# Shaping a nanobody against an Enterococcus restriction endonuclease

The surface covered by this nanobody combined an exposed β-strand with neighbouring helices and loops on its target, a restriction endonuclease from Enterococcus. It offered backbone hydrogen-bonding groups, hydrophobic side chains and several charges.

Target sequence: MPKGIKKSDFKRFAKYYDPEVFVEAGRIIRQRAQSYDDLEYTERAEKIAELFGTFKNPDKETVLTPWRVVNLQLSKTIGGLRYFDENFENTTLNGQDSITWVDTEITKEVFKPNTKILEINSKTGLYPLYVASSLFYQKRNKLNDDRAGRFSKIDEDEIIQEVLKENIYVIAKTPMAKTITQRTLAGYKNWTTNILYVEEINQKLKSNLTETIEEIQKVLWY

Starting nanobody: QVQLQESGGGSVQPGGSLTLSCAASGYTLINYASGWFRQAPGKENEGVAAITLDESSTTYADSVKGRFTISRDNAKDTVYLRMNSLKPEDTAIYYCASLFFIGKLIILNVYWGQGTQVTVSS

All structures and outcomes here were model predictions, and experiments might show otherwise. Numbering is sequential along each chain rather than by an antibody scheme, and residues belong to the binder unless marked as the target's.

At the start, I106 and L108 in CDR3 paired backbone to backbone with target L118 and K116. Each round altered the working design, meaning the best sequence so far.

## 1. A50F, I51K and S57Q

Owing to A50F, I51K and S57Q in CDR2, the complex was predicted to weaken. F50 kept alanine's contact with target T210, and Q57 hydrogen-bonded to the backbone of target K206, while position 51 made no steady contact either way. Elsewhere, I102 lost target I106 and L108 lost target Y169. These losses may have outweighed the new bond, and the set was dropped.

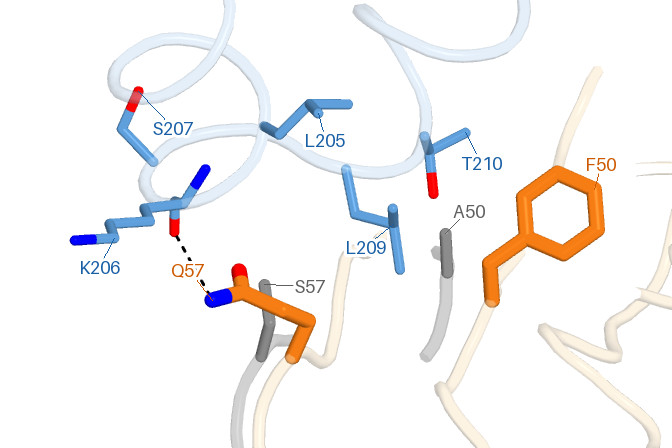
S57Q and A50F near target K206, L209 and T210, with old side chains gray, new ones orange and target residues blue. The close-ups each come from a single predicted structure, whose polar contacts are dashed; some don't hold up in repeat predictions, and the text doesn't count them.

## 2. K104G

Computationally, the binder carrying K104G bound unfavorably compared with the working design. This CDR3 lysine had formed a salt bridge with target E119 and rested against target Y127, whereas glycine only grazed the strand. Losing the long side chain's reach probably explained the cost, and lysine stayed.

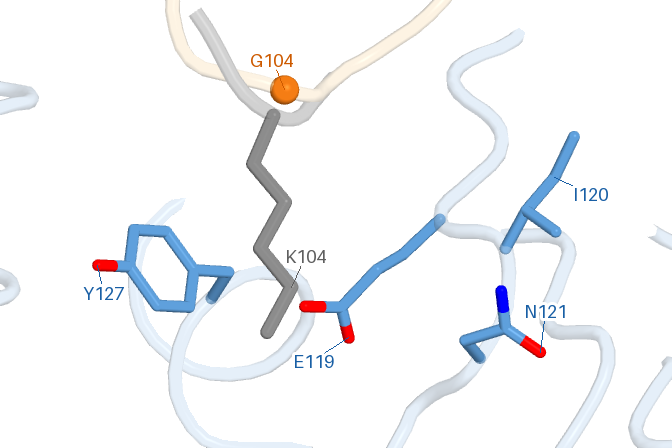
K104G beside target E119 and Y127.

## 3. L29M, S57G and L108R

Relative to the working design, L29M, S57G and L108R greatly weakened the predicted association and were discarded. L29 had touched target I106, S57 had made little contact, and L108 had nestled among target K116, L118, Y169 and W221. The variant could not be placed reliably. Arginine plausibly suited that largely hydrophobic site poorly, although its effect was not isolated.

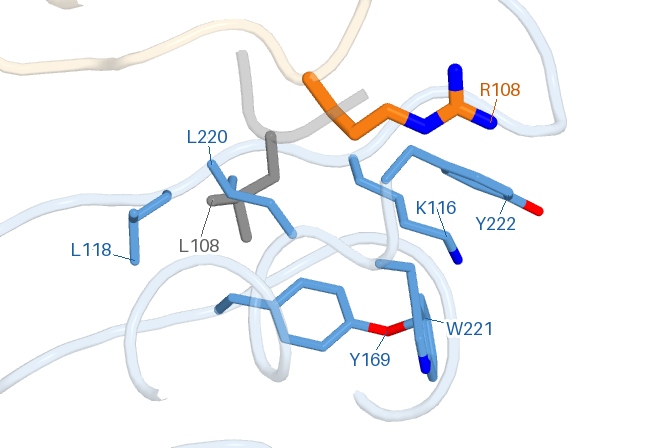
L108R among target K116, L118, Y169 and W221.

## 4. L99R

Engineered into the working design, L99R tightened predicted binding. This CDR3 position exchanged packing against target I213 for a hydrogen bond to target Q217, while the binder shifted and A50 left target T210. Arginine's length and polar tip may have suited the helix's glutamine. The substitution was carried forward.

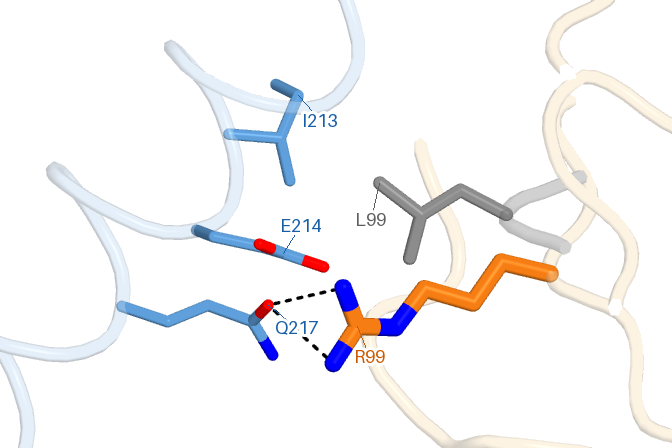
L99R beside target I213, E214 and Q217.

## 5. R99H and I106F

Owing to R99H and I106F, the modelled complex weakened sharply, and both were rejected. R99 had bonded to target Q217, and binder I106 had lain against target L118 and I120. No dependable arrangement emerged for the variant. Histidine may have been too short, or phenylalanine too bulky for the paired strands.

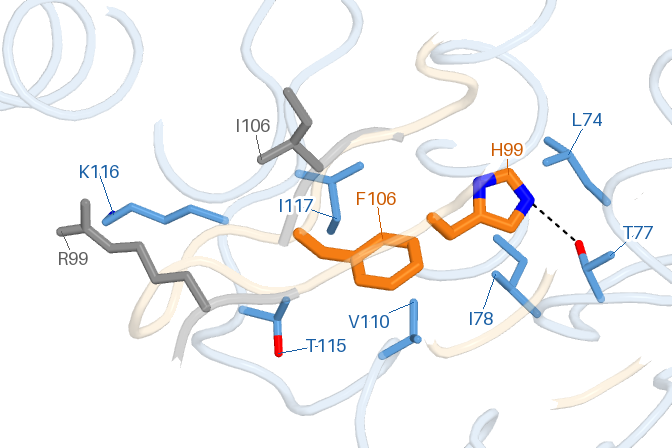
I106F and R99H, shown with target L74, V110, K116 and I117.

## 6. T52S

Computationally, the binder carrying T52S bound comparably to the working design. Neither residue at this CDR2 position held a steady target contact. The binder shifted, letting T28 hydrogen-bond to target E105 and R99 touch target L220, but without net benefit. Threonine was retained.

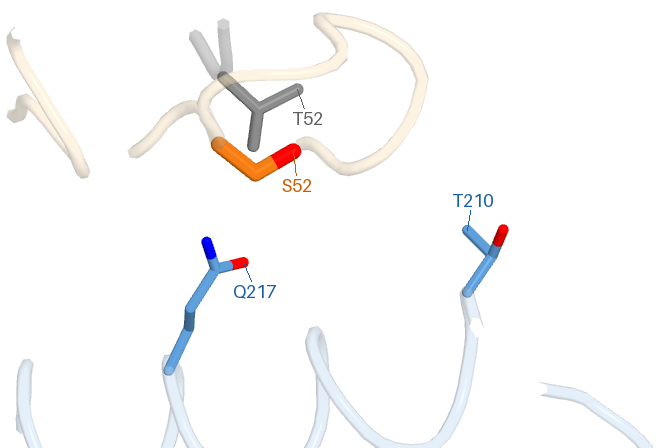
T52S with target T210 and Q217.

## 7. G26I, T52Q and I102V

Relative to the working design, G26I, T52Q and I102V strengthened the predicted association. Two previously unengaged positions gained partners: I26 in CDR1 met target I106, and Q52 hydrogen-bonded to target N208 and the backbone of target L209 and T210. In CDR3, the smaller V102 kept target I78 but gave up target T77 and I106. The added reach at 26 and 52 may have outweighed that loss, but credit could not be divided. All three were kept.

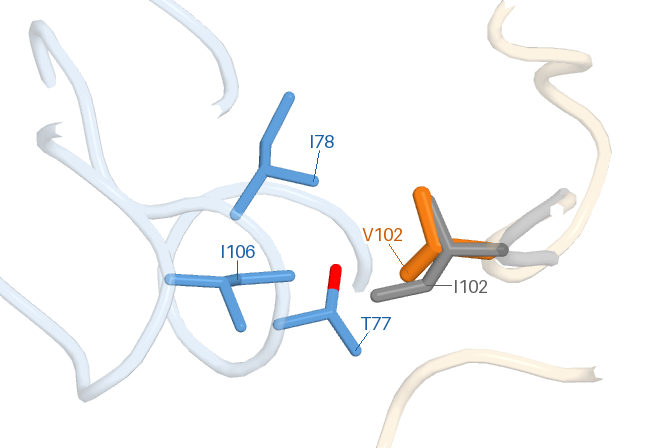
I102V near target T77, I78 and I106.

## 8. N31Y

Introduced into CDR1 of the working design, N31Y loosened predicted binding. Neither asparagine nor tyrosine touched the target steadily, so the contacts did not explain the result. Asparagine remained.

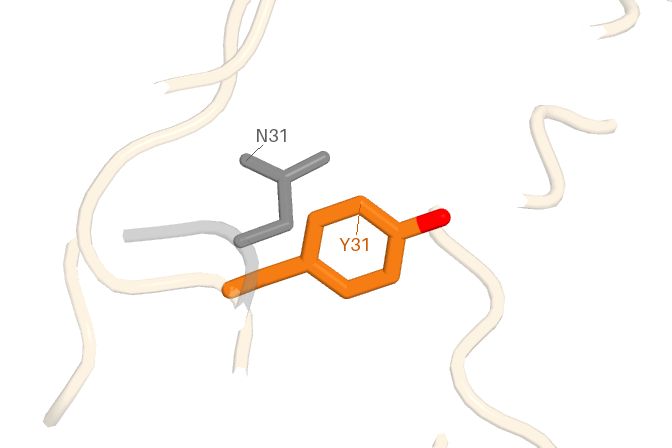
N31Y, with no target residue close enough to draw.

## 9. S57D

With S57D, the complex was predicted to hold about as before. Serine had no lasting contact, and aspartate merely brushed target N208. This CDR2 position seemed too peripheral for the charge to matter, and the substitution was not adopted.

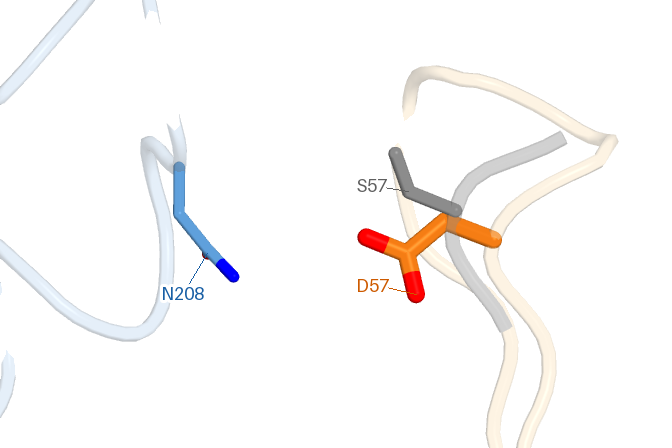
S57D near target N208.

## 10. L108S

Computationally, the binder carrying L108S bound far less favorably than the working design. Serine preserved the backbone pairing with target K116 and added a hydrogen bond there, but lost leucine's packing against target L118, Y169 and Q217. The binder also shifted, and N109 lost its bond to target N114. This lone substitution suggested that strand pairing needed hydrophobic bulk alongside it. Leucine stayed.

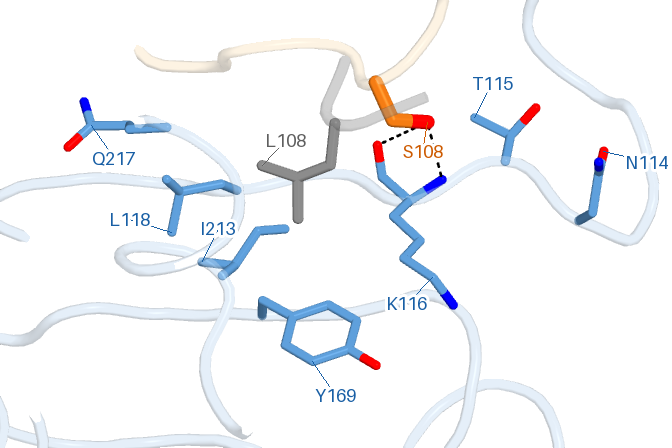
L108S among target K116, L118, Y169 and Q217.

## 11. L105V, I107L and L108A

Relative to the working design, L105V, I107L and L108A greatly weakened the modelled association. V105 kept target I117 but lost target L74, position 107 moved from target I117 to V110, and A108 retained only target K116. The binder shifted, and K104 lost its salt bridge to target E119. Trimming hydrophobic side chains probably loosened the fit, consistent with round 10, and none was kept.

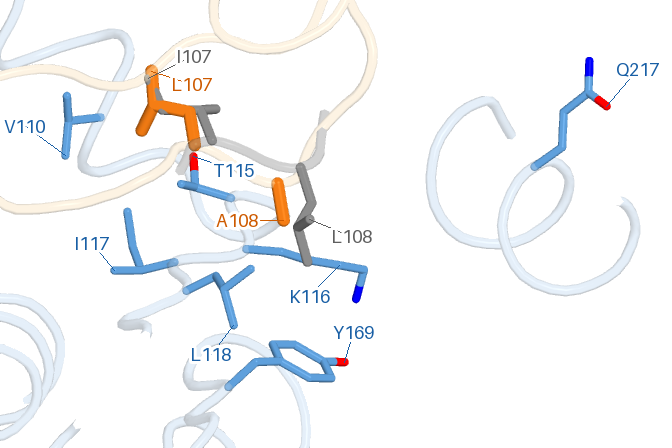
L108A and I107L near target V110, I117, L118 and Y169.

## 12. L105H, I106T and Y111P

Engineered into the working design, L105H, I106T and Y111P severely loosened predicted binding and were set aside. L105 had contacted target L74 and I117; binder I106, target L118, I120 and I213; and Y111, target E109. The variant's placement was too uncertain to assign contacts. More polar residues may have suited the hydrophobic surface badly, and proline may have distorted CDR3.

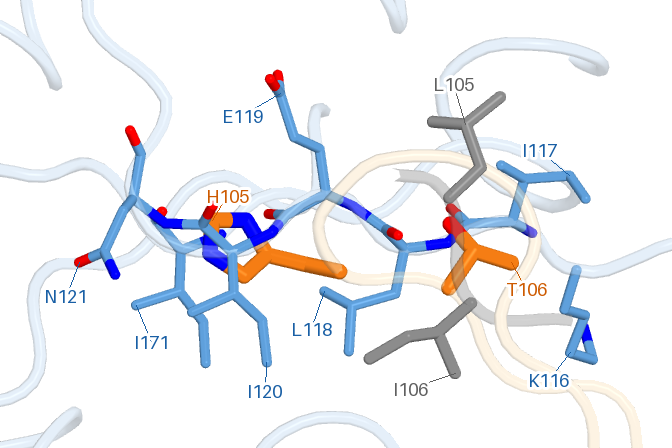
L105H and I106T laid onto the earlier design's pose, beside target I117, L118 and I120.

## 13. L29I, I107R and N109D

Owing to L29I, I107R and N109D, the complex was predicted to weaken greatly. I29 still touched target I106, and R107 kept target I117 while adding a salt bridge to target E109. However, D109 lost asparagine's hydrogen bonds to the backbone of target N114 and K116. Aspartate lacks the amide that donates such bonds, making it a plausible but unproven cause. The working design stood.

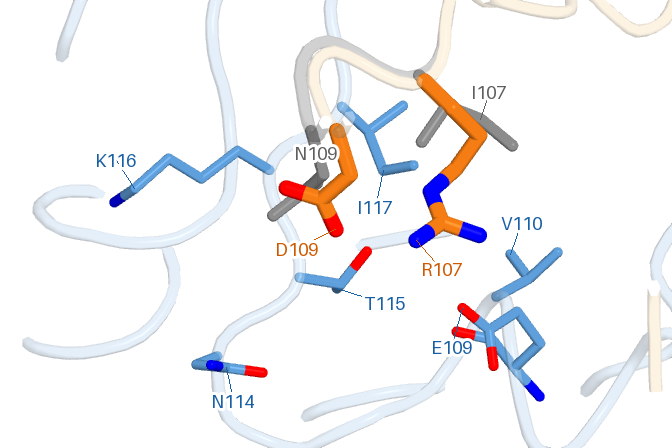
I107R and N109D near target E109, N114, K116 and I117.

## 14. A33I and G103F

Computationally, the binder carrying A33I and G103F bound favorably compared with the working design. Where glycine had made no steady contact, F103 in CDR3 lay against target Q73 and T77. In CDR1, position 33 largely withdrew from target T210 and Y32 left target L209. Meanwhile F101 gained target I213 and L105 gained target Y127. Covering a helix with an aromatic ring was a likely benefit, though neither substitution was tested alone. Both were carried forward.

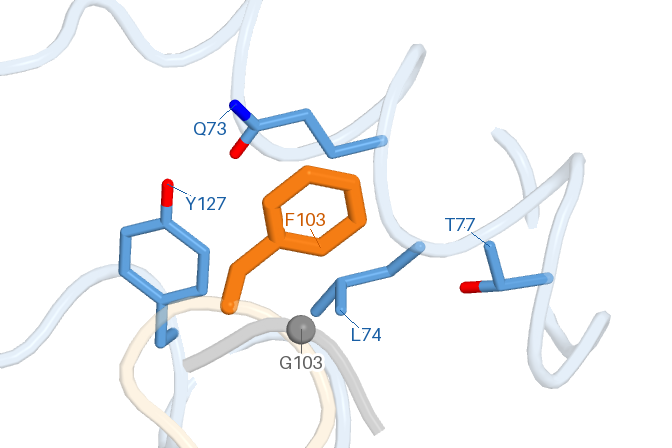
G103F beside target Q73, L74, T77 and Y127.

## 15. N31Y, F100I and K104G

Relative to the working design, N31Y, F100I and K104G weakened the predicted association and were dropped. Position 31 stayed unengaged, and position 100 gained only glancing contacts. K104 had by now sat near the like-charged target K123, but still leaned on target Y127, a contact glycine lost. I26, F101 and V102 also lost packing, so any relief from repulsion was apparently outweighed.

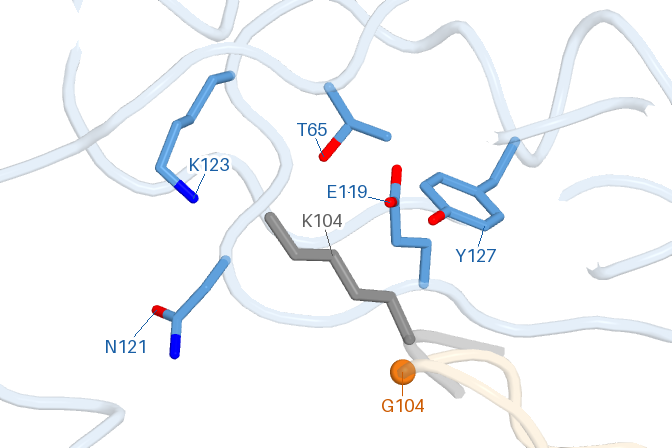
K104G near target E119, K123 and Y127.

## 16. Y32F, S57D and K104G

Built into the working design, Y32F, S57D and K104G loosened predicted binding. Positions 32 and 57 had no steady partners before or after. Glycine again gave up lysine's contact with target Y127, and F101 left target I213. Given rounds 2 and 9, K104G was the likeliest cause. The set was rejected.

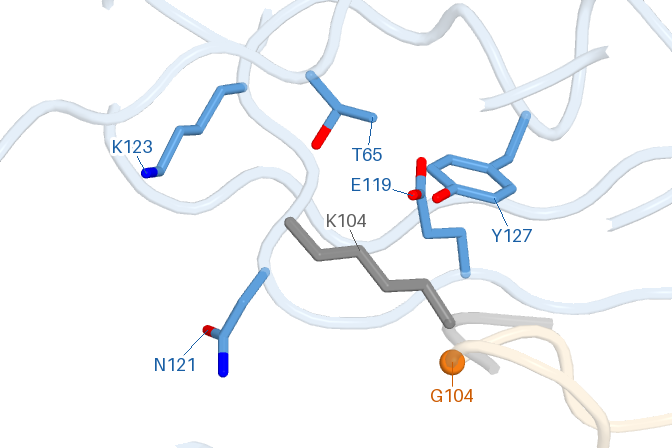
K104G with target N121, K123 and Y127.

## 17. N31Y

Owing to N31Y, the modelled complex weakened, as in round 8. Position 31 remained out of steady contact, but I26 lost target I106, and R99 and F101 lost target I213, while Y27 gained target E105. Tyrosine may have acted indirectly through loop shape, and it was not kept.

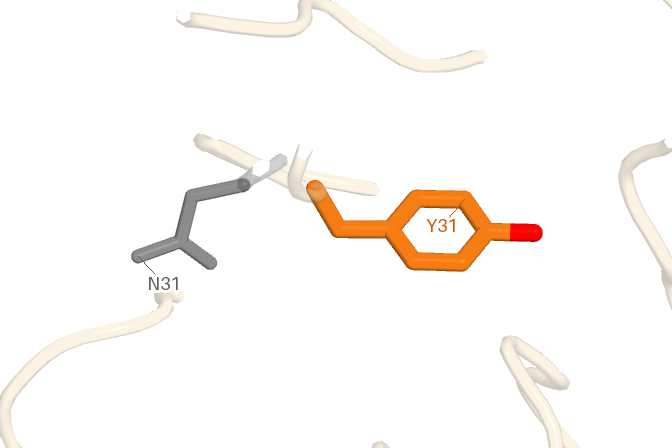
N31Y with the old binder laid onto the new pose and no target residue near enough to draw.

## The resulting design

The best design came from round 14 and carried G26I, A33I, T52Q, L99R, I102V and G103F. It was predicted to bind far better than the starting nanobody, with a confidently modelled interface.

Final sequence: QVQLQESGGGSVQPGGSLTLSCAASIYTLINYISGWFRQAPGKENEGVAAIQLDESSTTYADSVKGRFTISRDNAKDTVYLRMNSLKPEDTAIYYCASRFFVFKLIILNVYWGQGTQVTVSS

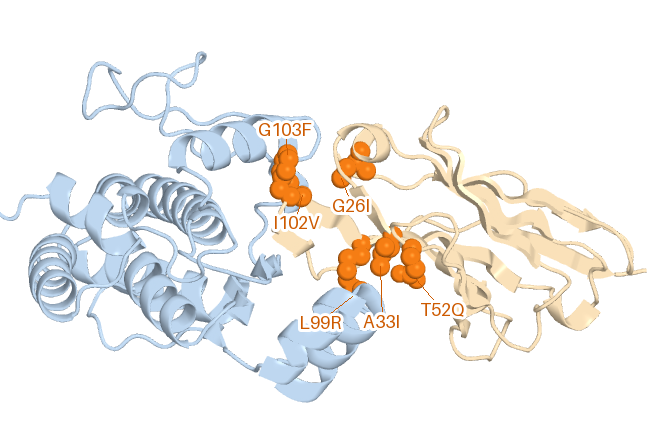
The whole final complex, with the target pale blue, the binder pale orange and side chains that differ from the start as orange spheres.

## What this target wants from a binder

The predictions favored a CDR3 that paired with target K116 and L118 and supported that pairing with large aliphatic side chains at binder positions 105 to 108. The evidence was clearest for L108. On either side, they favored lysine at 104, reaching target Y127, and an amide at 109, bonding to the target backbone.

Around this core, the predictions favored reaching the helices: arginine at 99 for target Q217 and, with evidence only from combined substitutions, glutamine at 52, isoleucine at 26 and an aromatic ring at 103. They disfavored glycine at 104, tyrosine at 31, a small or polar residue at 108, and combinations that shrank the hydrophobic stretch or brought polarity or charge into it. Extra hydrogen bonds or salt bridges did not rescue predicted binding when core contacts were lost.